# Side-chain replacements in a nanobody against a DUF2442 protein

Target, a bacterial DUF2442 domain-containing protein: MTSLAPDTDIRVLAVSVDESRLSVDLMDGRSISVPLAWYPRLANATPEERAHWEVAGGGYGIHWPDIDEDLSTEGLLRGARAPQPHTPAEQPA

Starting binder, a 122-residue nanobody: EVQLVESGGGVVQPGGSLRLSCAASGFTFRILSMSWYRQAAGIERELIASINLNGGTTYVDSVKGRFTISRDNSENTMYLQMNSLRAEDTGLYYCAAIILGDPDFYRGRHYWGQGTLVTVSS

Predicted complex (target, then binder):
Amino acid sequence: MTSLAPDTDIRVLAVSVDESRLSVDLMDGRSISVPLAWYPRLANATPEERAHWEVAGGGYGIHWPDIDEDLSTEGLLRGARAPQPHTPAEQPA
Amino acid sequence: EVQLVESGGGVVQPGGSLRLSCAASGFTFRILSMSWYRQAAGIERELIASINLNGGTTYVDSVKGRFTISRDNSENTMYLQMNSLRAEDTGLYYCAAIILGDPDFYRGRHYWGQGTLVTVSS
């Protein structure tokens, strides 16, 4: 039985990535479309790497194993973006 | 560092019950969702149950009515109550979670526990 909470379901139904946008359909019928540039790992990936995604966390996450990228549907709805790209002078040490 | 630690696995007869626990630690922000996966020998891991931040749950059909997932946010612990166990429930049970933390706040990284073995045998 459904609860008294709103009838929303933010689990991933489908993901598509083109050259400019990441699009995610949710189980409740909503669709989120965001600029691909928000996520440099996806923006710099090949079409094959972008297409190789997996549902994660019971539907609340999306994982791209070839590029080690993870997004959540909560984050997409909130408008969360990757941090600005670092200059090459920023290195681990 | 983020750690997920499962416990509660063991050997049980068909029709029996077990309660699995998964404790999460080492994160700096919050857990968005937690899930149980099961892996039988020679098969890829399958999602069996999940619970989101607000307590909403999902189950695969093969466990509905027999398994109950729950979450204690004050203890950062998830539980799986498994009743009416069957031989086909035998396998390694993995806890997984989507956790936000610095500096990857936007990513919602997916973390895994080590697995706990459940054996259902007569």
């Amino acid at each position: 039985m459904t609860s008294l909470a709103p009838d929303t379901d933010i689990r991933v139904l489908a993901v598509s990535v083109d050259e400019s946008r990441l699009s995610v359909d949710l189980m409740d019928g909503r669709s989120i479309s965001v600029p691909l540039a928000w996520y440099p790992r996806l923006a710099n990936a090949t079409p094959e790497e972008r297409a190789h995604w997996e549902v994660a966390g019971g539907g609340y996450g999306i994982h791209w194993p070839d590029i080690d990228e993870d997004l959540s549907t909560e984050g997409l709805l909130r408008g969360a973006r990757a941090p600005q790209p670092h200059t090459p002078a920023e290195q681990p040490a | 560092e983020v750690q997920l630690v499962e416990s509660g696995g063991g050997v049980v007869q068909p029709g029996g019950s077990l309660r699995l626990s998964c404790a999460a630690s080492g994160f700096t922000f919050r857990i968005l969702s937690m899930s149980w996966y099961r892996q039988a020998a020679g098969i890829e891991r399958e999602l069996i149950a999940s619970i989101n931040l607000n307590g909403g749950t999902t189950y695969v059909d093969s466990v509905k009515g027999r398994f109950t997932i729950s979450r204690d946010n004050s203890e950062n612990t998830m539980y799986l109550q498994m009743n009416s166990l069957r031989a086909e429930d035998t396998g390694l049970y993995y806890c997984a979670a989507i956790i936000l933390g610095d500096p990857d706040f936007y990513r919602g990284r997916h973390y895994w526990g080590q697995g706990t073995l459940v054996t259902v045998s007569s």

The target site includes acidic strand residues D68, E69 and D70, small residues A56, G57 and G58, helix residues E74 and R78, and loop residues Y39 and A80 to P83. Numbering is sequential along each chain and follows no antibody scheme.

All structures and binding outcomes here are computed rather than measured. Each candidate carries replacements in the binder and is compared with the running best from which it is made.

## H110Q

H110 lies in CDR3, the third complementarity-determining region. Its contacts are unknown because the starting binder cannot be placed reliably. With H110Q, predicted affinity improves, and the replacement is carried forward. Q110 rests against target A56 and hydrogen-bonds to the G57 backbone, which probably helps anchor the loop.

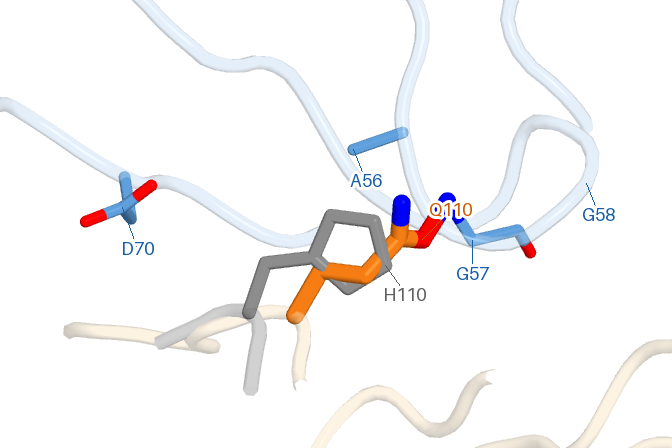
H110Q near target A56, G57, G58 and D70, with the old side chain gray, the new one orange and target residues blue. Each close-up shows one of several predicted models, with close polar atoms joined by dashes; the description keeps to bonds found in a majority of the models.

## R107Y

In CDR3, R107 forms salt bridges with target D68, E69 and D70 and a hydrogen bond to the D68 backbone, despite lying near the positive R41. The predicted consequence of R107Y for complex formation is a large loss. No reliable pose remains, plausibly because neutral tyrosine cannot complement the acidic strand.

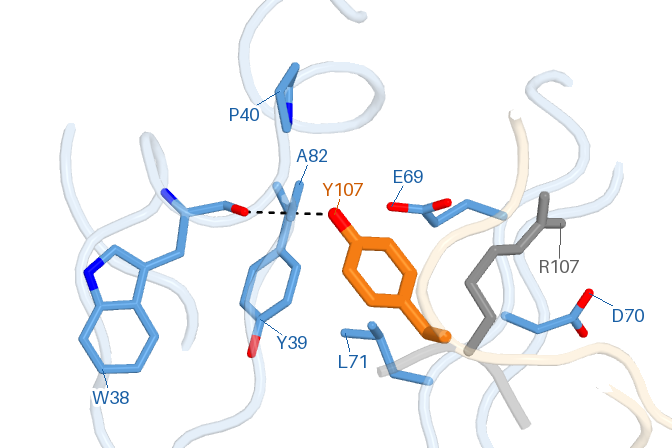
R107Y near target Y39, E69, D70 and L71.

## Y106G

Y106 of CDR3 lies against target Y39, E69, L71 and A80 to P83, and hydrogen-bonds to E69. Applied to this binder, Y106G is predicted to be highly detrimental to binding. The complex becomes uncertain, suggesting that the ring's broad contact helps hold it together.

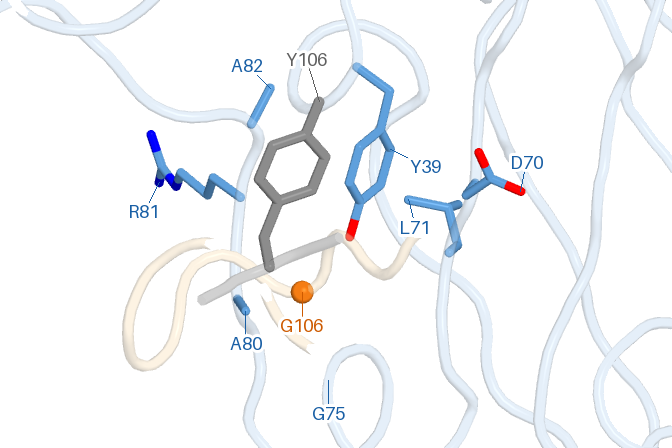
Y106G near target Y39, L71 and A80 to A82.

## L32F

L32, in CDR1, touches target E74. The computed binding call for L32F is a large loss. With no dependable pose the cause is unclear, though the bulkier ring may not fit beside the helix.

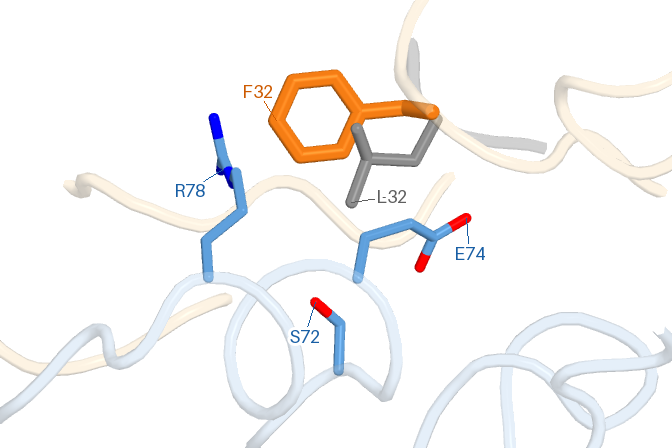
L32F near target S72, E74 and R78.

## F105G/Y106G

In CDR3, the F105 backbone hydrogen-bonds to target R78, while Y106 covers the surface around target Y39. This variant may well bind far less tightly than the running best, the model predicts. It finds no settled position. Y106G alone has a similar effect, so the share of F105G is unknown.

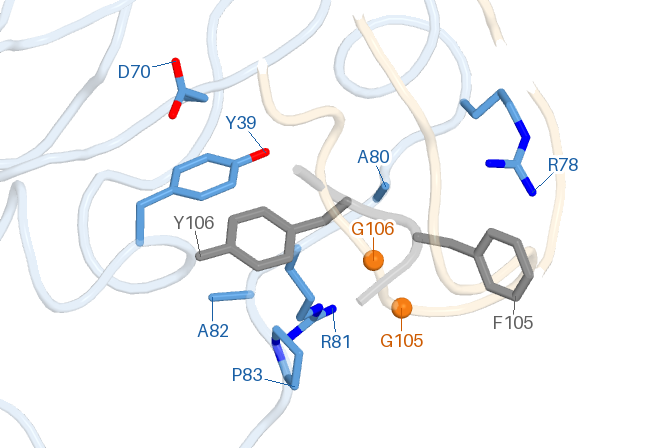
F105G/Y106G near target Y39, R78 and A80 to P83.

## Y106R

Arginine replaces the ring lying against target Y39 and A80 to P83. In mutant Y106R, predicted binding is greatly diminished. No trustworthy pose emerges; a long, charged chain apparently cannot substitute for a flat aromatic surface.

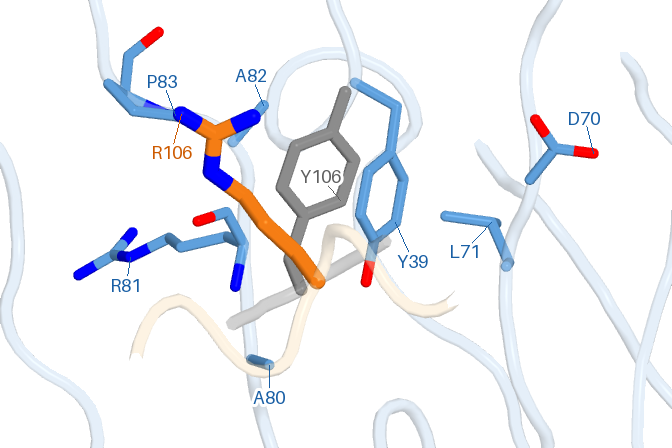
Y106R laid onto the earlier design's pose, near target Y39, L71 and A80 to P83.

## R109S

R109 of CDR3 forms a salt bridge with target D68. With R109S, predicted affinity is roughly maintained, and the running best keeps arginine. S109 touches and hydrogen-bonds to target D70, while binder I98 and F105 gain contact with target Y60 and E74, respectively. These gains may offset the lost bridge and a new approach of binder R30 to the like-charged target R78.

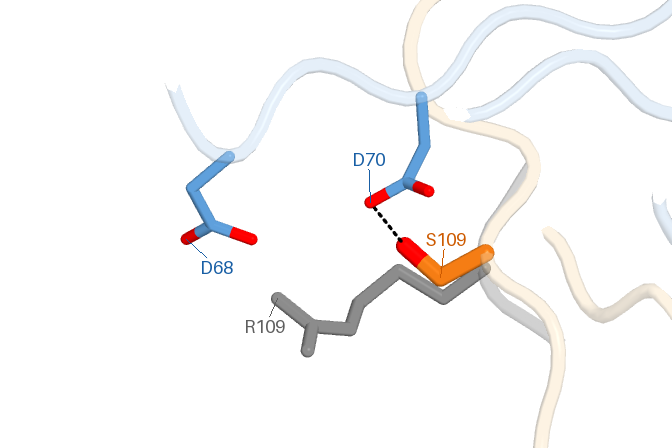
R109S near target D68 and D70.

## I98V

I98 of CDR3 sits against target A56 and G57. The modelled consequence of I98V for complex formation is a loss. Valine, one carbon smaller, reaches only G57, so the missing A56 contact is the likely cost.

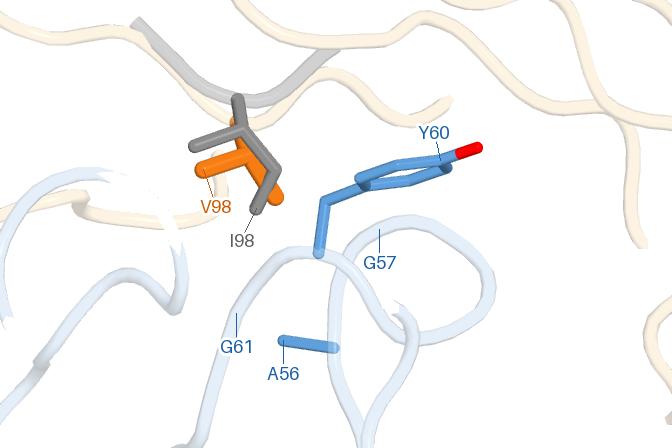
I98V near target A56, G57, Y60 and G61.

## G108A

G108 of CDR3 only grazes target D70, L71 and S72. G108A is predicted to be beneficial for binding and joins H110Q in the running best. A108 touches target S72 and makes a backbone-to-backbone hydrogen bond with D70. Being less flexible than glycine, alanine may steady the loop against the strand.

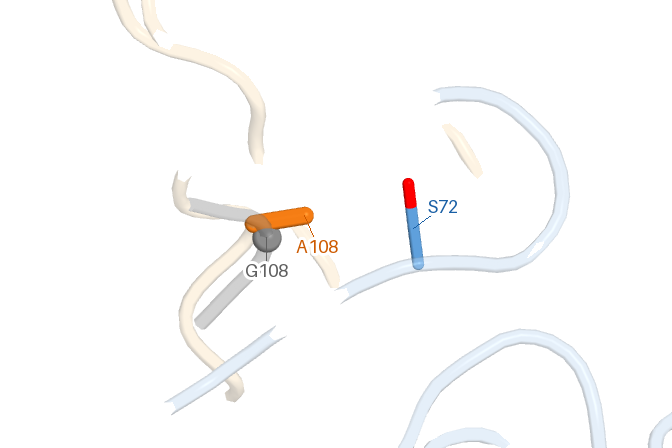
G108A beside target S72.

## Y106T

Y106 still spans target Y39, E69, L71 and A80 to P83. The computed binding call for Y106T is a large loss. Threonine contacts target Y39, L71, G75 and A80, with hydrogen bonds to S72, L76 and R81. Binder R30 gains a salt bridge to target E74, while binder R107 loses its bridge to D68. The new bonds apparently cannot make up for the ring.

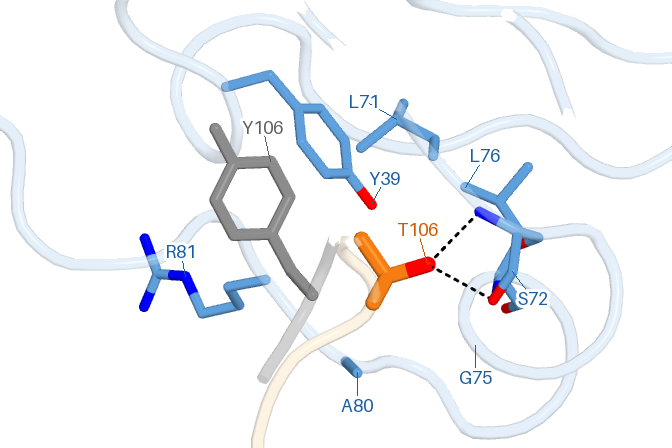
Y106T near target Y39, L71, S72, G75 and A80.

## G101L/F105Y

Within CDR3, G101 has no lasting target contact, and F105 now only brushes target R78. This variant may well bind far more tightly than the running best, by prediction, and both replacements are kept. Y105 lies against target E74 and R78, whereas L101 makes no stable contact. Hydrogen bonds from binder S33, P103 and Y106 are lost. The helix contact is a plausible source of the gain, but leucine could also shape the loop, and neither replacement is tested alone.

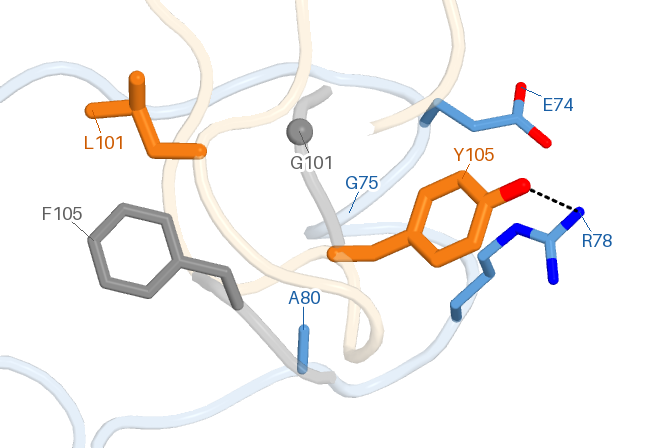
G101L/F105Y with the old binder laid onto the new pose, near target E74, G75, R78 and A80.

## I98S

I98 still covers target A56 and G57. In mutant I98S, predicted binding is diminished. Serine scarcely reaches G57, and binder L32 loses contact with target E74, although binder S33 and S50 gain hydrogen bonds to the target backbone. As with valine, the smaller side chain seems to leave this patch underfilled.

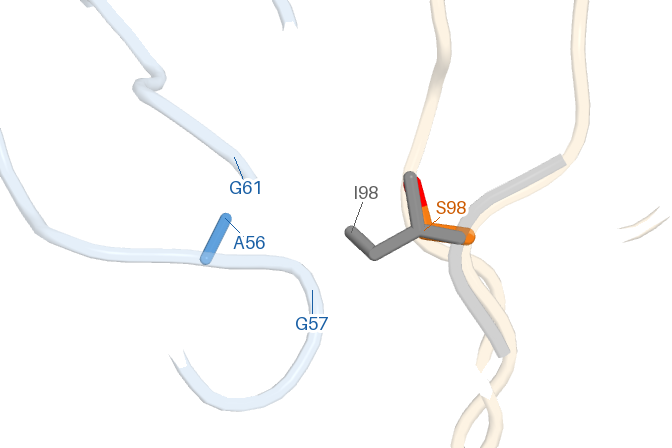
I98S near target A56, G57 and G61.

## T58D/Y106G

T58, in CDR2, touches target R11, while Y106 rests on target Y39 and R81 to P83. With T58D/Y106G, predicted affinity worsens. D58 adds a salt bridge to R11, and the G106 backbone hydrogen-bonds to target S72. The pose shifts, adding polar contacts elsewhere but taking binder Y105 off the helix. Losing the ring probably outweighs these gains, though the effect of T58D alone is unknown.

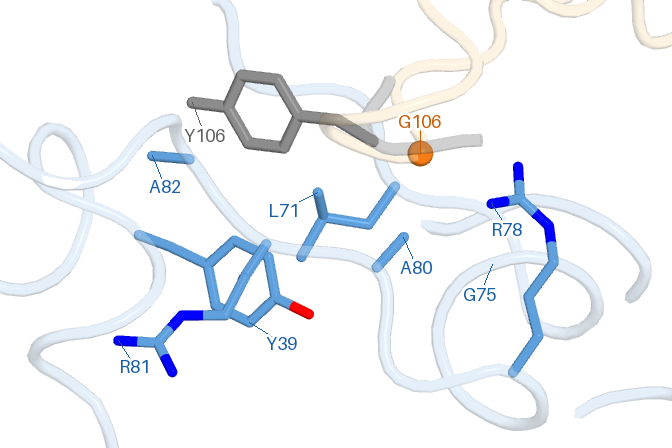
Y106G near target Y39, L71, R78 and A80 to A82.

## Y105E

Y105 leans on target E74 and R78. The predicted consequence of Y105E for complex formation is a large loss. Glutamate holds no persistent contact, probably because it lacks the ring's surface and may be repelled by E74.

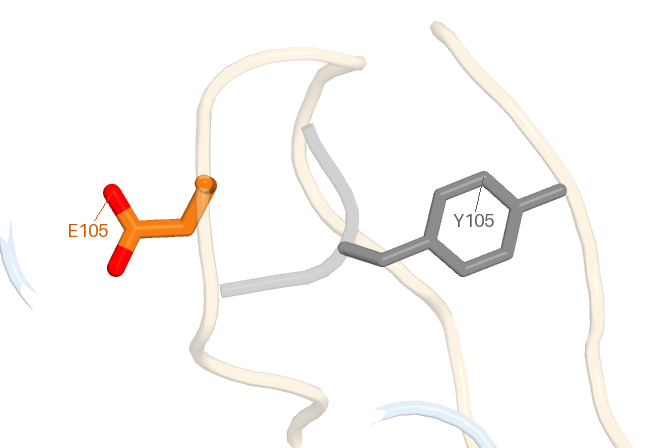
Y105E with the old binder laid onto the new pose and no target residue close enough to draw.

## Y105W/A108K

Y105 meets target E74 and R78, and the A108 backbone pairs with that of target D70. Applied together, these replacements are predicted to be highly detrimental to binding. The binder cannot be placed reliably. Either larger side chain might crowd the interface, and their effects cannot be separated.

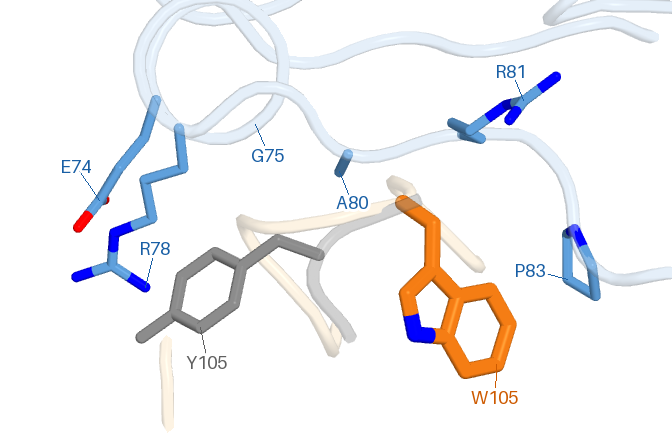
Y105W near target E74, G75, R78 and A80.

## D104G

D104 of CDR3 makes only glancing contact with target A80. The computed binding call for D104G is essentially no change, so aspartate stays. Glycine likewise skims A80, and binder Y106 regains its packing and hydrogen bond with target E69. The aspartate side chain seems to contribute little.

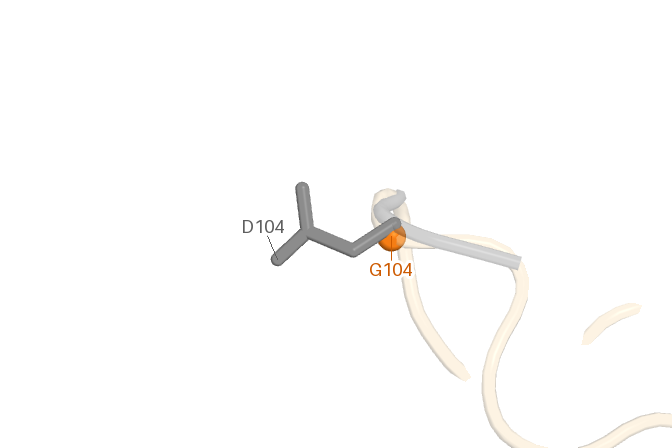
D104G, with no target residue close enough to draw.

## What the target wants

The overall best design carries G101L/F105Y/G108A/H110Q. It has a confidently modelled interface and is predicted to bind far better than the start.

Its sequence: EVQLVESGGGVVQPGGSLRLSCAASGFTFRILSMSWYRQAAGIERELIASINLNGGTTYVDSVKGRFTISRDNSENTMYLQMNSLRAEDTGLYYCAAIILLDPDYYRARQYWGQGTLVTVSS

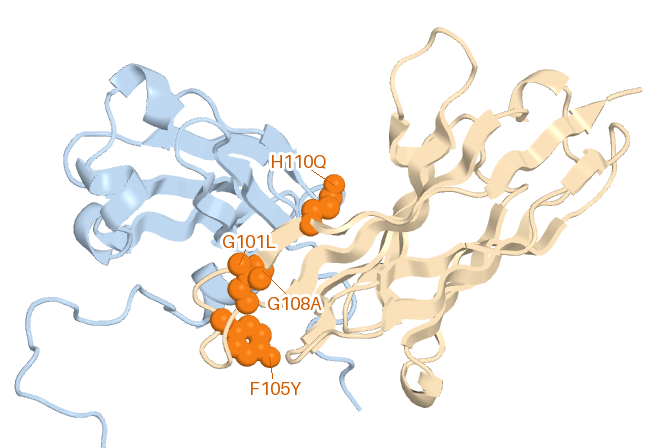
The whole final complex, with the target pale blue, the binder pale orange and side chains that differ from the start as orange spheres.

The predictions favor an interface carried by CDR3. Binder Y105 lies against the target helix at E74 and R78, and binder Y106 covers target Y39 and R81 to P83. The acidic strand calls for a positive R107, with a small alanine at 108 pairing backbones with target D70. Target A56 and G57 suit a full-sized isoleucine at 98 and a hydrogen-bonding glutamine at 110. Leucine at 101 accompanies a gain without a clear role, while 104 tolerates glycine and 109 serine.

The predictions disfavor removing the ring at 106, exchanging R107 for tyrosine, placing glutamate at 105, shrinking I98, enlarging L32 to phenylalanine, or combining tryptophan at 105 with lysine at 108.